Our target is the MmcQ/YjbR family DNA-binding protein from Leuconostoc pseudomesenteroides.

Here is its sequence: MTNNRHRDRIKHFTAFGQNLPHAKVYYREDWQIIYFELAGKMFGLMSPTLSDTAIITLKGNPDSNEELRDLYADISAGYHVNKRHWISVKLNTEELSDQEIDAMIKQSYLLVVNNLPVNIRQRITENNL

And here is our starting minibinder, 74 residues long: MRHRMSRALRRFARRFLRNVDRELRRNGLAGDPDGYAAALHFVAAILARHGLTVDDLPDEDRRLFRRLEREAAQ

Every structure and binding outcome I describe is computed, not measured.

We begin in the binder's second helix, changing Ala48 to Lys. The alanine has no lasting contact with the target. With this substitution, the binder is predicted to rank alongside the starting design. The lysine only grazes the target's Ser76, probably too little to matter. The starting design remains our reference, the best design so far, on which each round builds.

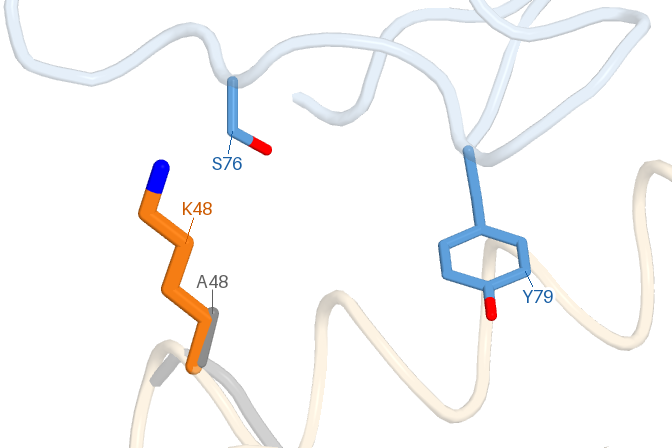
Ala48 to Lys near the target's Ser76 and Tyr79, with the old side chain gray, the new one orange and target residues blue. The close-ups each come from a single predicted structure, whose polar contacts are dashed; only those that persist from model to model count as bonds in the text.

Round two changes Glu23 to Asp, His41 to Asn and Phe65 to Val. Glu23, in helix one, forms a salt bridge with the target's Arg28. His41, in helix two, lies against the target's Thr57, Trp86 and Ile87 and hydrogen-bonds to its Ser88. Phe65, in helix three, has no steady partner. Predicted binding strength seems far lower than for the reference. Asp23 keeps the salt bridge, but Asn41 retains only the target's Trp86. That makes position 41 a suspect, although Val65, still without a partner, could disturb the binder's own packing.

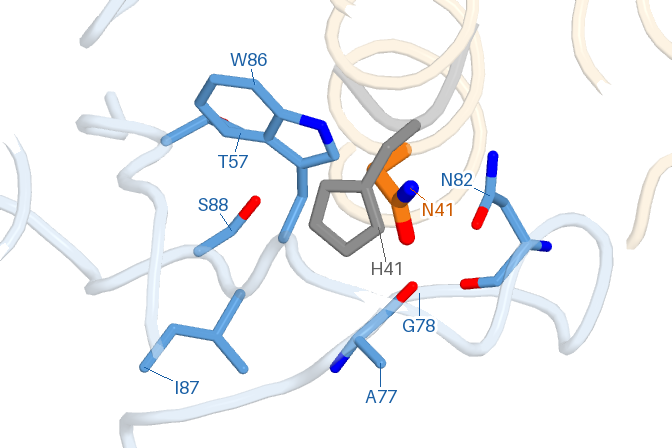
His41 to Asn, with the target's Thr57, Trp86, Ile87 and Ser88.

Next, within helix two, we change Ala38 to Phe, Ala39 to Asp and His41 to Phe. Ala38 rests on the target's Met42 and Trp86, Ala39 on its Trp31, and His41 on its strand around Ile87. For binding, the combination is predicted to be very harmful. No reliable placement of the binder emerges, so I can only suggest that bulk and charge fit poorly where the alanines sit.

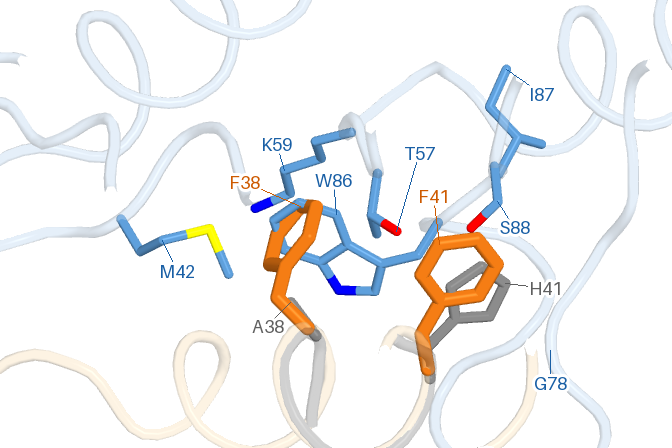
His41 to Phe and Ala38 to Phe, overlaid on the reference pose near the target's Met42, Trp86 and Ser88.

Round four changes Pro33 to Arg, early in helix two, where the proline makes no regular target contact. With Arg33, the binder is expected to rank above the reference, so we carry it forward. The arginine finds no partner either, but the binder's His41 and Arg66 gain hydrogen bonds to the target's Tyr79, the histidine through that residue's backbone. Perhaps replacing the rigid proline lets the helices settle differently.

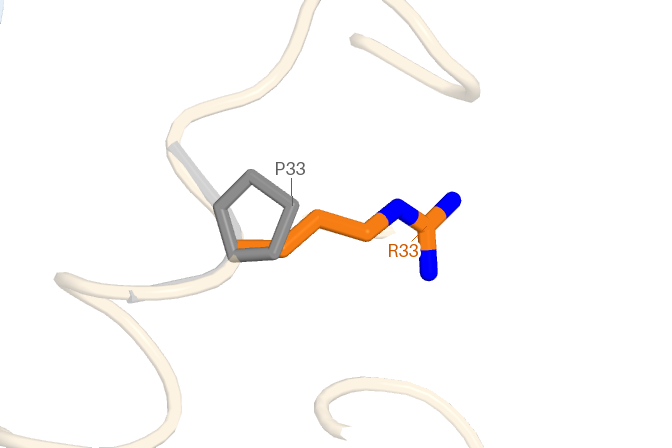
Pro33 to Arg, with no target residue near enough to draw.

Farther along that helix, we change Arg49 to Tyr. The arginine hydrogen-bonds to the backbone of the target's Asp52 and touches its Thr53, Ile55 and positively charged Lys90. Modelled binding strength seems higher than for the reference, and this variant takes its place. Tyr49 lies against the target's Ile55, Ser76 and Lys90, and hydrogen-bonds to its backbone at Asp74 and Ser76. Relief of charge repulsion is a plausible reason, possibly helped by the new bonds.

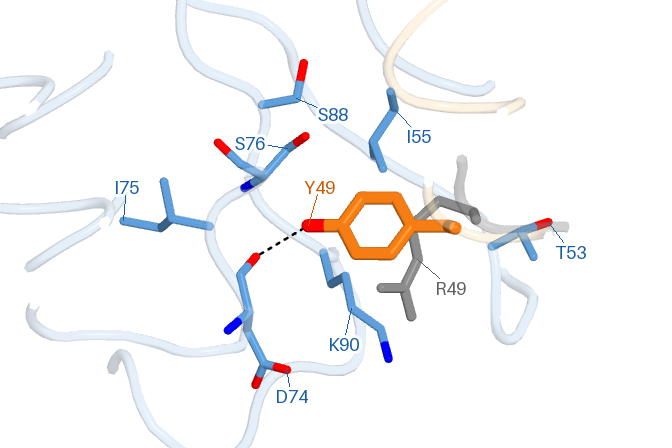
Arg49 to Tyr, with the target's Ile55, Asp74, Ser76 and Lys90.

Round six changes Arg66 to Glu in helix three. In the current reference, this arginine no longer holds a target contact. For predicted binding, the charge reversal is inconsequential. Glu66 is also unengaged, and gains and losses elsewhere, around the target's Tyr79, appear to cancel. We keep the arginine.

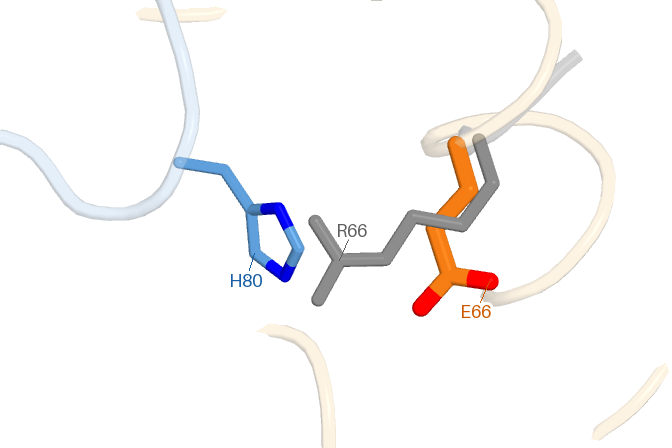
Arg66 to Glu, with the target's His80.

Now we change Ala39 to Asn, Ala44 to Ile and Tyr49 to Phe, all in helix two. The alanines touch the target's Trp31 and Tyr79, respectively, while the tyrosine bonds to its backbone at Asp74 and Ser76. With these substitutions, the binder is predicted to rank far below the reference. Its position on the target is uncertain. Crowding at either alanine site could be responsible, but we cannot separate that from losing the tyrosine hydroxyl.

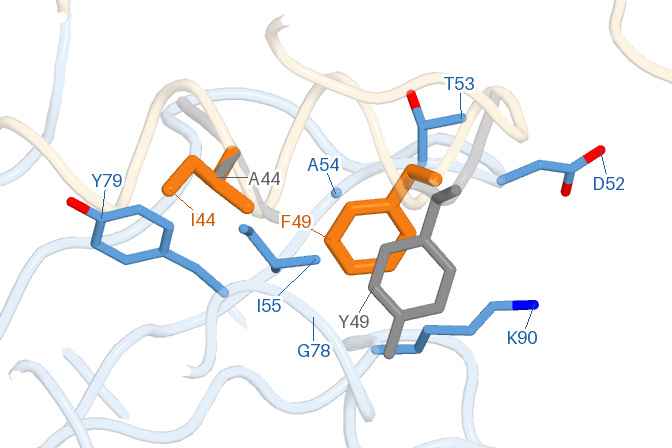
Tyr49 to Phe and Ala44 to Ile, overlaid on the reference pose near the target's Ile55, Tyr79 and Lys90.

Round eight changes Gly35 to Phe, Phe42 to Ser and Glu69 to Phe. In helix two, Gly35 brushes the target's Met42, and Phe42 covers its Ile33, Leu45, Met46 and Ile55. In helix three, Glu69 hydrogen-bonds to the target's Tyr79. Computed binding strength seems much lower than for the reference. Phe35 gains broad contact around the target's Trp31, Phe69 shifts to its Val81 and Asn82, and Ser42 just bonds to its Thr57. Uncovering the hydrophobic patch may outweigh the new contacts, though no substitution is tested alone.

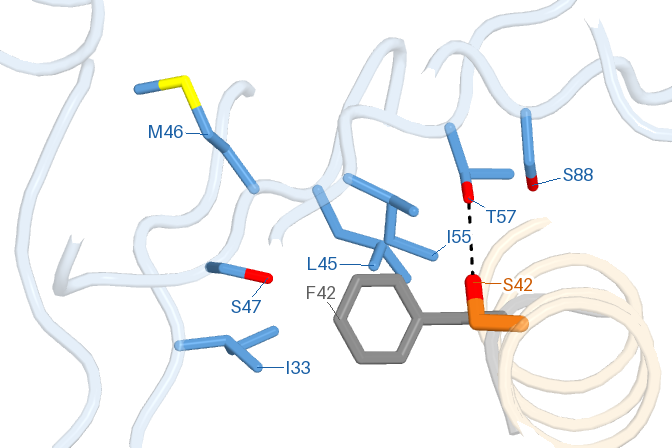
Phe42 to Ser, with the target's Ile33, Leu45, Ile55 and Thr57.

We return to Glu23 to Asp, now by itself. The glutamate pairs with the target's Arg28, close to its negatively charged Asp30. The predicted effect on binding is negligible, and the reference stands. Asp23 preserves both the attraction and the repulsion, and also touches the target's Trp31. So round two's loss probably involves the other substitutions.

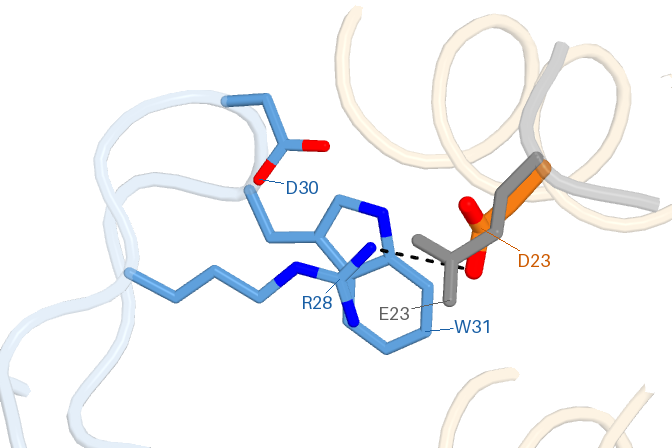
Glu23 to Asp, with the target's Arg28, Asp30 and Trp31.

Round ten changes Asn19 to Asp, Asp32 to Asn and Asp34 to Lys. Asn19, in helix one, hydrogen-bonds to the backbone of the target's Asp30. Asp32, in the following loop, touches the target's Lys41 and bonds to its Met42 backbone. Asp34, in helix two, forms a salt bridge with the target's Lys59. This binder is expected to rank far below the reference. There is no dependable pose to inspect, but each change looks electrostatically costly: an acid beside an acid, an acid removed near a lysine, and a lysine facing a lysine.

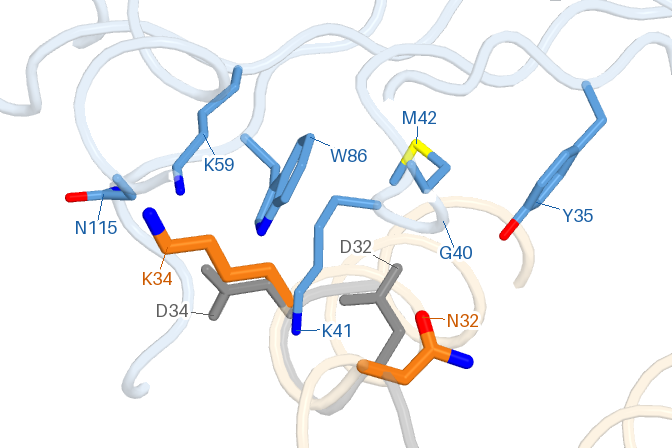
Asp32 to Asn and Asp34 to Lys, overlaid on the reference pose near the target's Lys41, Met42 and Lys59.

In helix one, we next change Arg15 to Glu. The arginine leans on the target's Gln32. Predicted binding strength seems level with the reference, which we retain. Glu15 hydrogen-bonds to that same glutamine, whose neutral amide can presumably accommodate either charge.

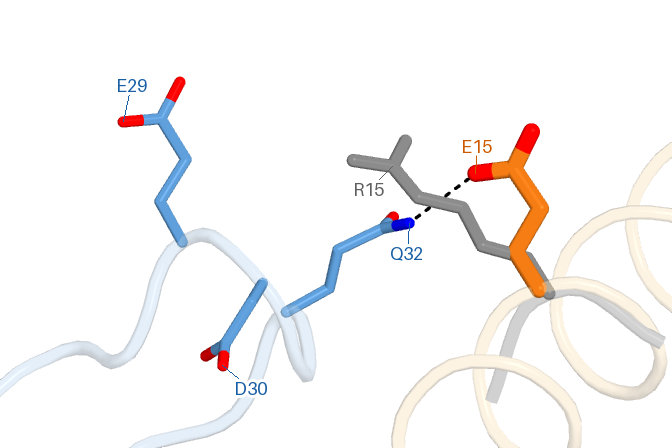
Arg15 to Glu, with the target's Glu29, Asp30 and Gln32.

Round twelve changes Ala37 to Glu, Phe42 to Tyr and Tyr49 to Leu, along helix two. Ala37 touches the target's Lys83, Phe42 covers its hydrophobic patch, and Tyr49 sits by its Ser76 and Lys90. For binding, the set is predicted to be beneficial, and all three enter the reference. Tyr42 keeps most of the patch covered and adds a hydrogen bond to the target's Ser47. Glu37 touches the target's Lys83 without a salt bridge, while Leu49 gives up the backbone bonds and meets its Thr53 and Lys90. A ring with a polar tip may suit position 42, but the credit belongs to the group.

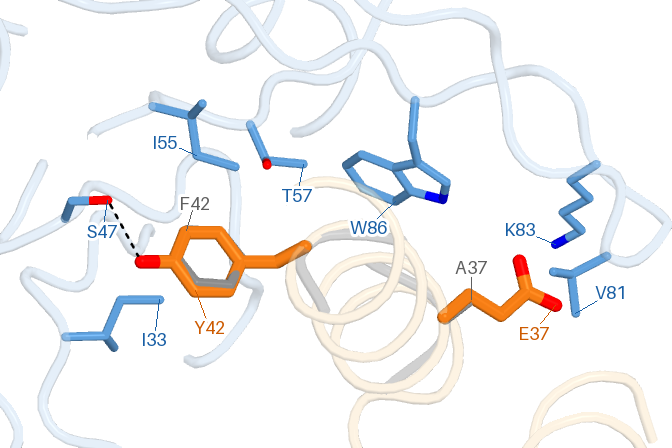
Phe42 to Tyr and Ala37 to Glu, with the target's Ile33, Ser47, Ile55 and Lys83.

Then come Glu23 to Gln, Ala39 to Glu and Ala73 to Met. Glu23 pairs with the target's Arg28, Ala39 rests on its Trp31, and Ala73, late in helix three, has no stable contact. With these, the binder is computed to rank far below the reference. It docks differently, and none of the new residues engages the target steadily. Losing the salt bridge or pressing a charge against the tryptophan could explain the move.

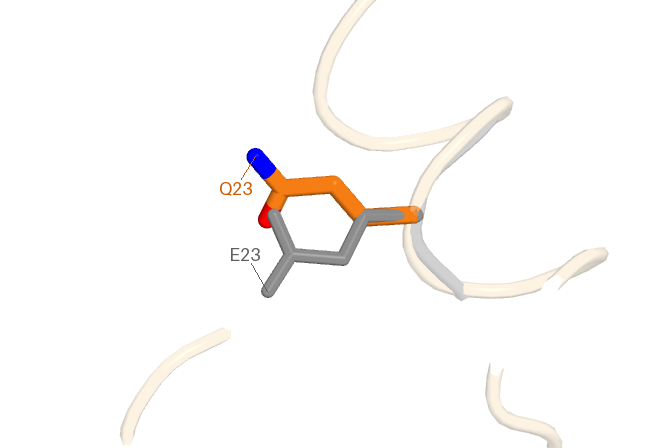
Glu23 to Gln, with the old binder overlaid on the new pose and no target residue near enough to draw.

Round fourteen changes His41 to Val. The histidine now touches the target's Tyr79, Trp86 and Ile87 and bonds to its Ser88. Modelled binding strength seems about equal to that of the reference, so the histidine stays. Val41 contacts the target's Lys83 and Trp86. Apparently the hydrogen bond is dispensable when a compact nonpolar group sits here, which cautions us against blaming position 41 alone for earlier losses.

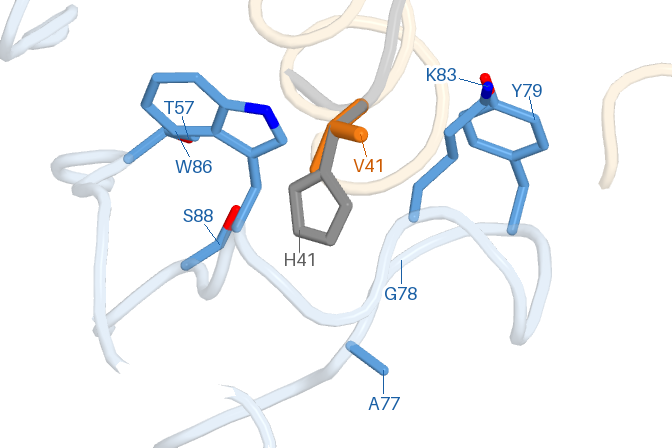
His41 to Val, with the target's Tyr79, Lys83, Trp86 and Ser88.

Next is Leu49 to Met, where the leucine meets the target's Thr53 and Lys90. For predicted binding, this makes little difference, and we keep leucine. Methionine holds those neighbors and also reaches the target's Ile55, suggesting that either uncharged, fairly large side chain serves here.

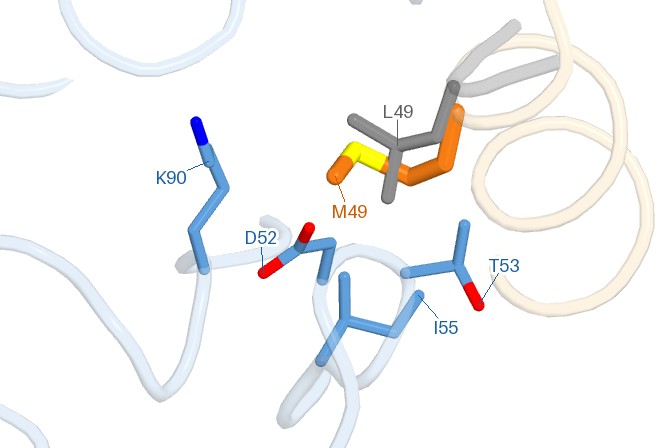
Leu49 to Met, with the target's Thr53, Ile55 and Lys90.

Round sixteen changes Phe16 to Val, Asp32 to Arg and Tyr42 to Ile. Phe16, in helix one, lies on the target's Trp31 and Ile33, Asp32 adjoins its Lys41 and Met42, and Tyr42 covers its hydrophobic patch. The resulting binder is predicted to rank far below the reference. It adopts another pose, with Val16 and Arg32 disengaged and Ile42 on the target's Trp31. Lost aromatic surface and a positive charge near the target's Lys41 may both contribute.

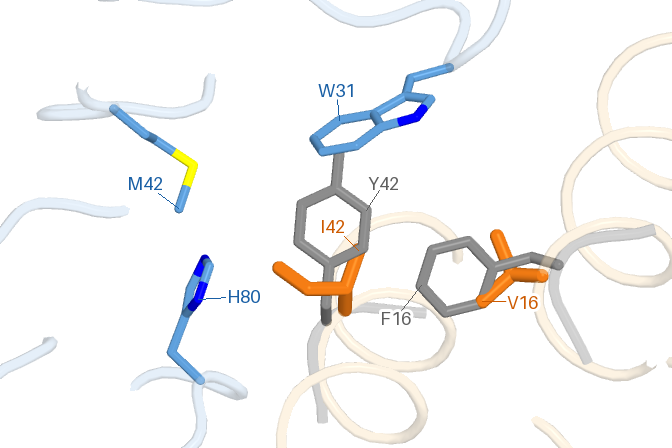
Tyr42 to Ile and Phe16 to Val, with the old binder overlaid on the new pose near the target's Trp31, Met42 and His80.

Now take Asp32 to Glu alone. This loop aspartate touches the target's Lys41 and bonds to its Met42 backbone. Predicted binding strength seems lower than for the reference. Glu32 trades those contacts for a hydrogen bond to the target's Tyr35, and the binder's Tyr42 loses touch with the target's Thr57. Since the charge is unchanged, side-chain length probably matters here.

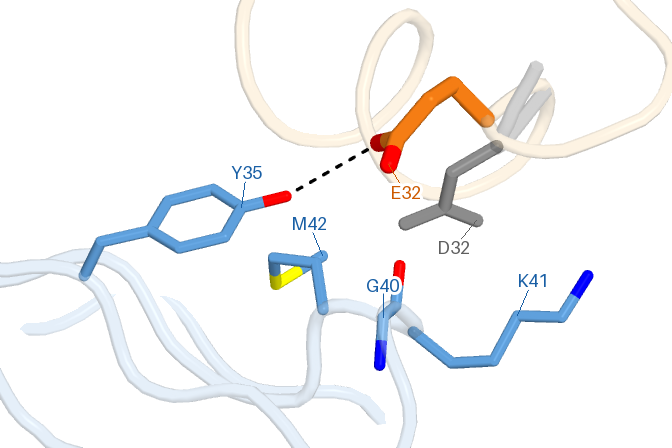
Asp32 to Glu, with the target's Tyr35, Lys41 and Met42.

Round eighteen changes Gly35 to Tyr, His41 to Lys and Tyr42 to Ser. Gly35 skims the target's Trp31 and Met42, His41 lies by its Trp86 and Ser88, and Tyr42 spans its hydrophobic patch and Ser47. For binding, these substitutions are predicted to be very damaging. No trustworthy pose is available to explain why. As in round eight, though, a bulky residue at 35 accompanies the loss of the ring at 42.

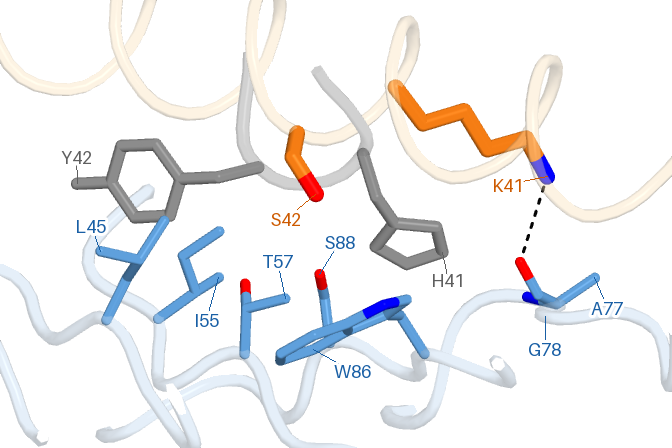
His41 to Lys and Tyr42 to Ser, with the target's Leu45, Ile55, Trp86 and Ser88.

Our best design is therefore the one from round twelve, carrying Pro33 to Arg, Ala37 to Glu, Phe42 to Tyr and Arg49 to Leu. It is predicted to bind far better than the start, with a confidently modelled interface.

Here is its sequence: MRHRMSRALRRFARRFLRNVDRELRRNGLAGDRDGYEAALHYVAAILALHGLTVDDLPDEDRRLFRRLEREAAQ

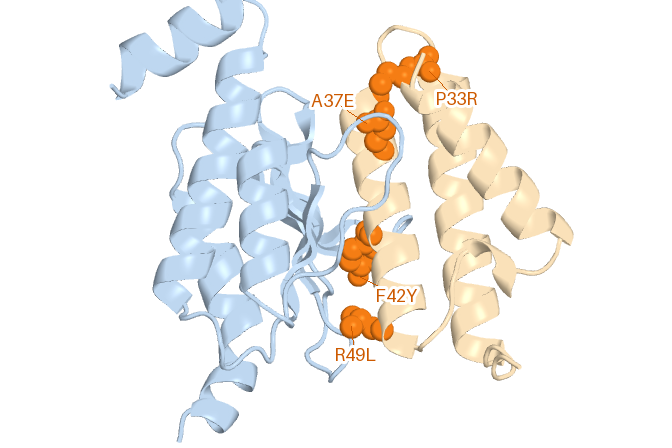
The whole final complex, with the target pale blue, the binder pale orange and side chains that differ from the start as orange spheres.

So what does this target want? The predictions favor an aromatic residue at binder position 42, over the target's Ile33, Leu45 and Ile55, with tyrosine also reaching its Ser47. Beside the target's Lys90, they favor an uncharged residue at binder position 49, such as tyrosine, leucine or methionine. They prefer the short Asp32 in the binder's loop, and arginine over proline at 33, apparently for indirect reasons. Binder position 41 accepts histidine or valine against the target's Trp86.

With less certainty, because the evidence comes from combined substitutions, they favor acids at binder positions 23 and 34, facing the target's Arg28 and Lys59, and the binder's Phe16 against the target's Trp31. They also favor keeping binder positions 35, 38, 39 and 44 small. The things to avoid appear to be bulk or charge at those close approaches, like charges across the interface, and any substitution that leaves the hydrophobic patch bare.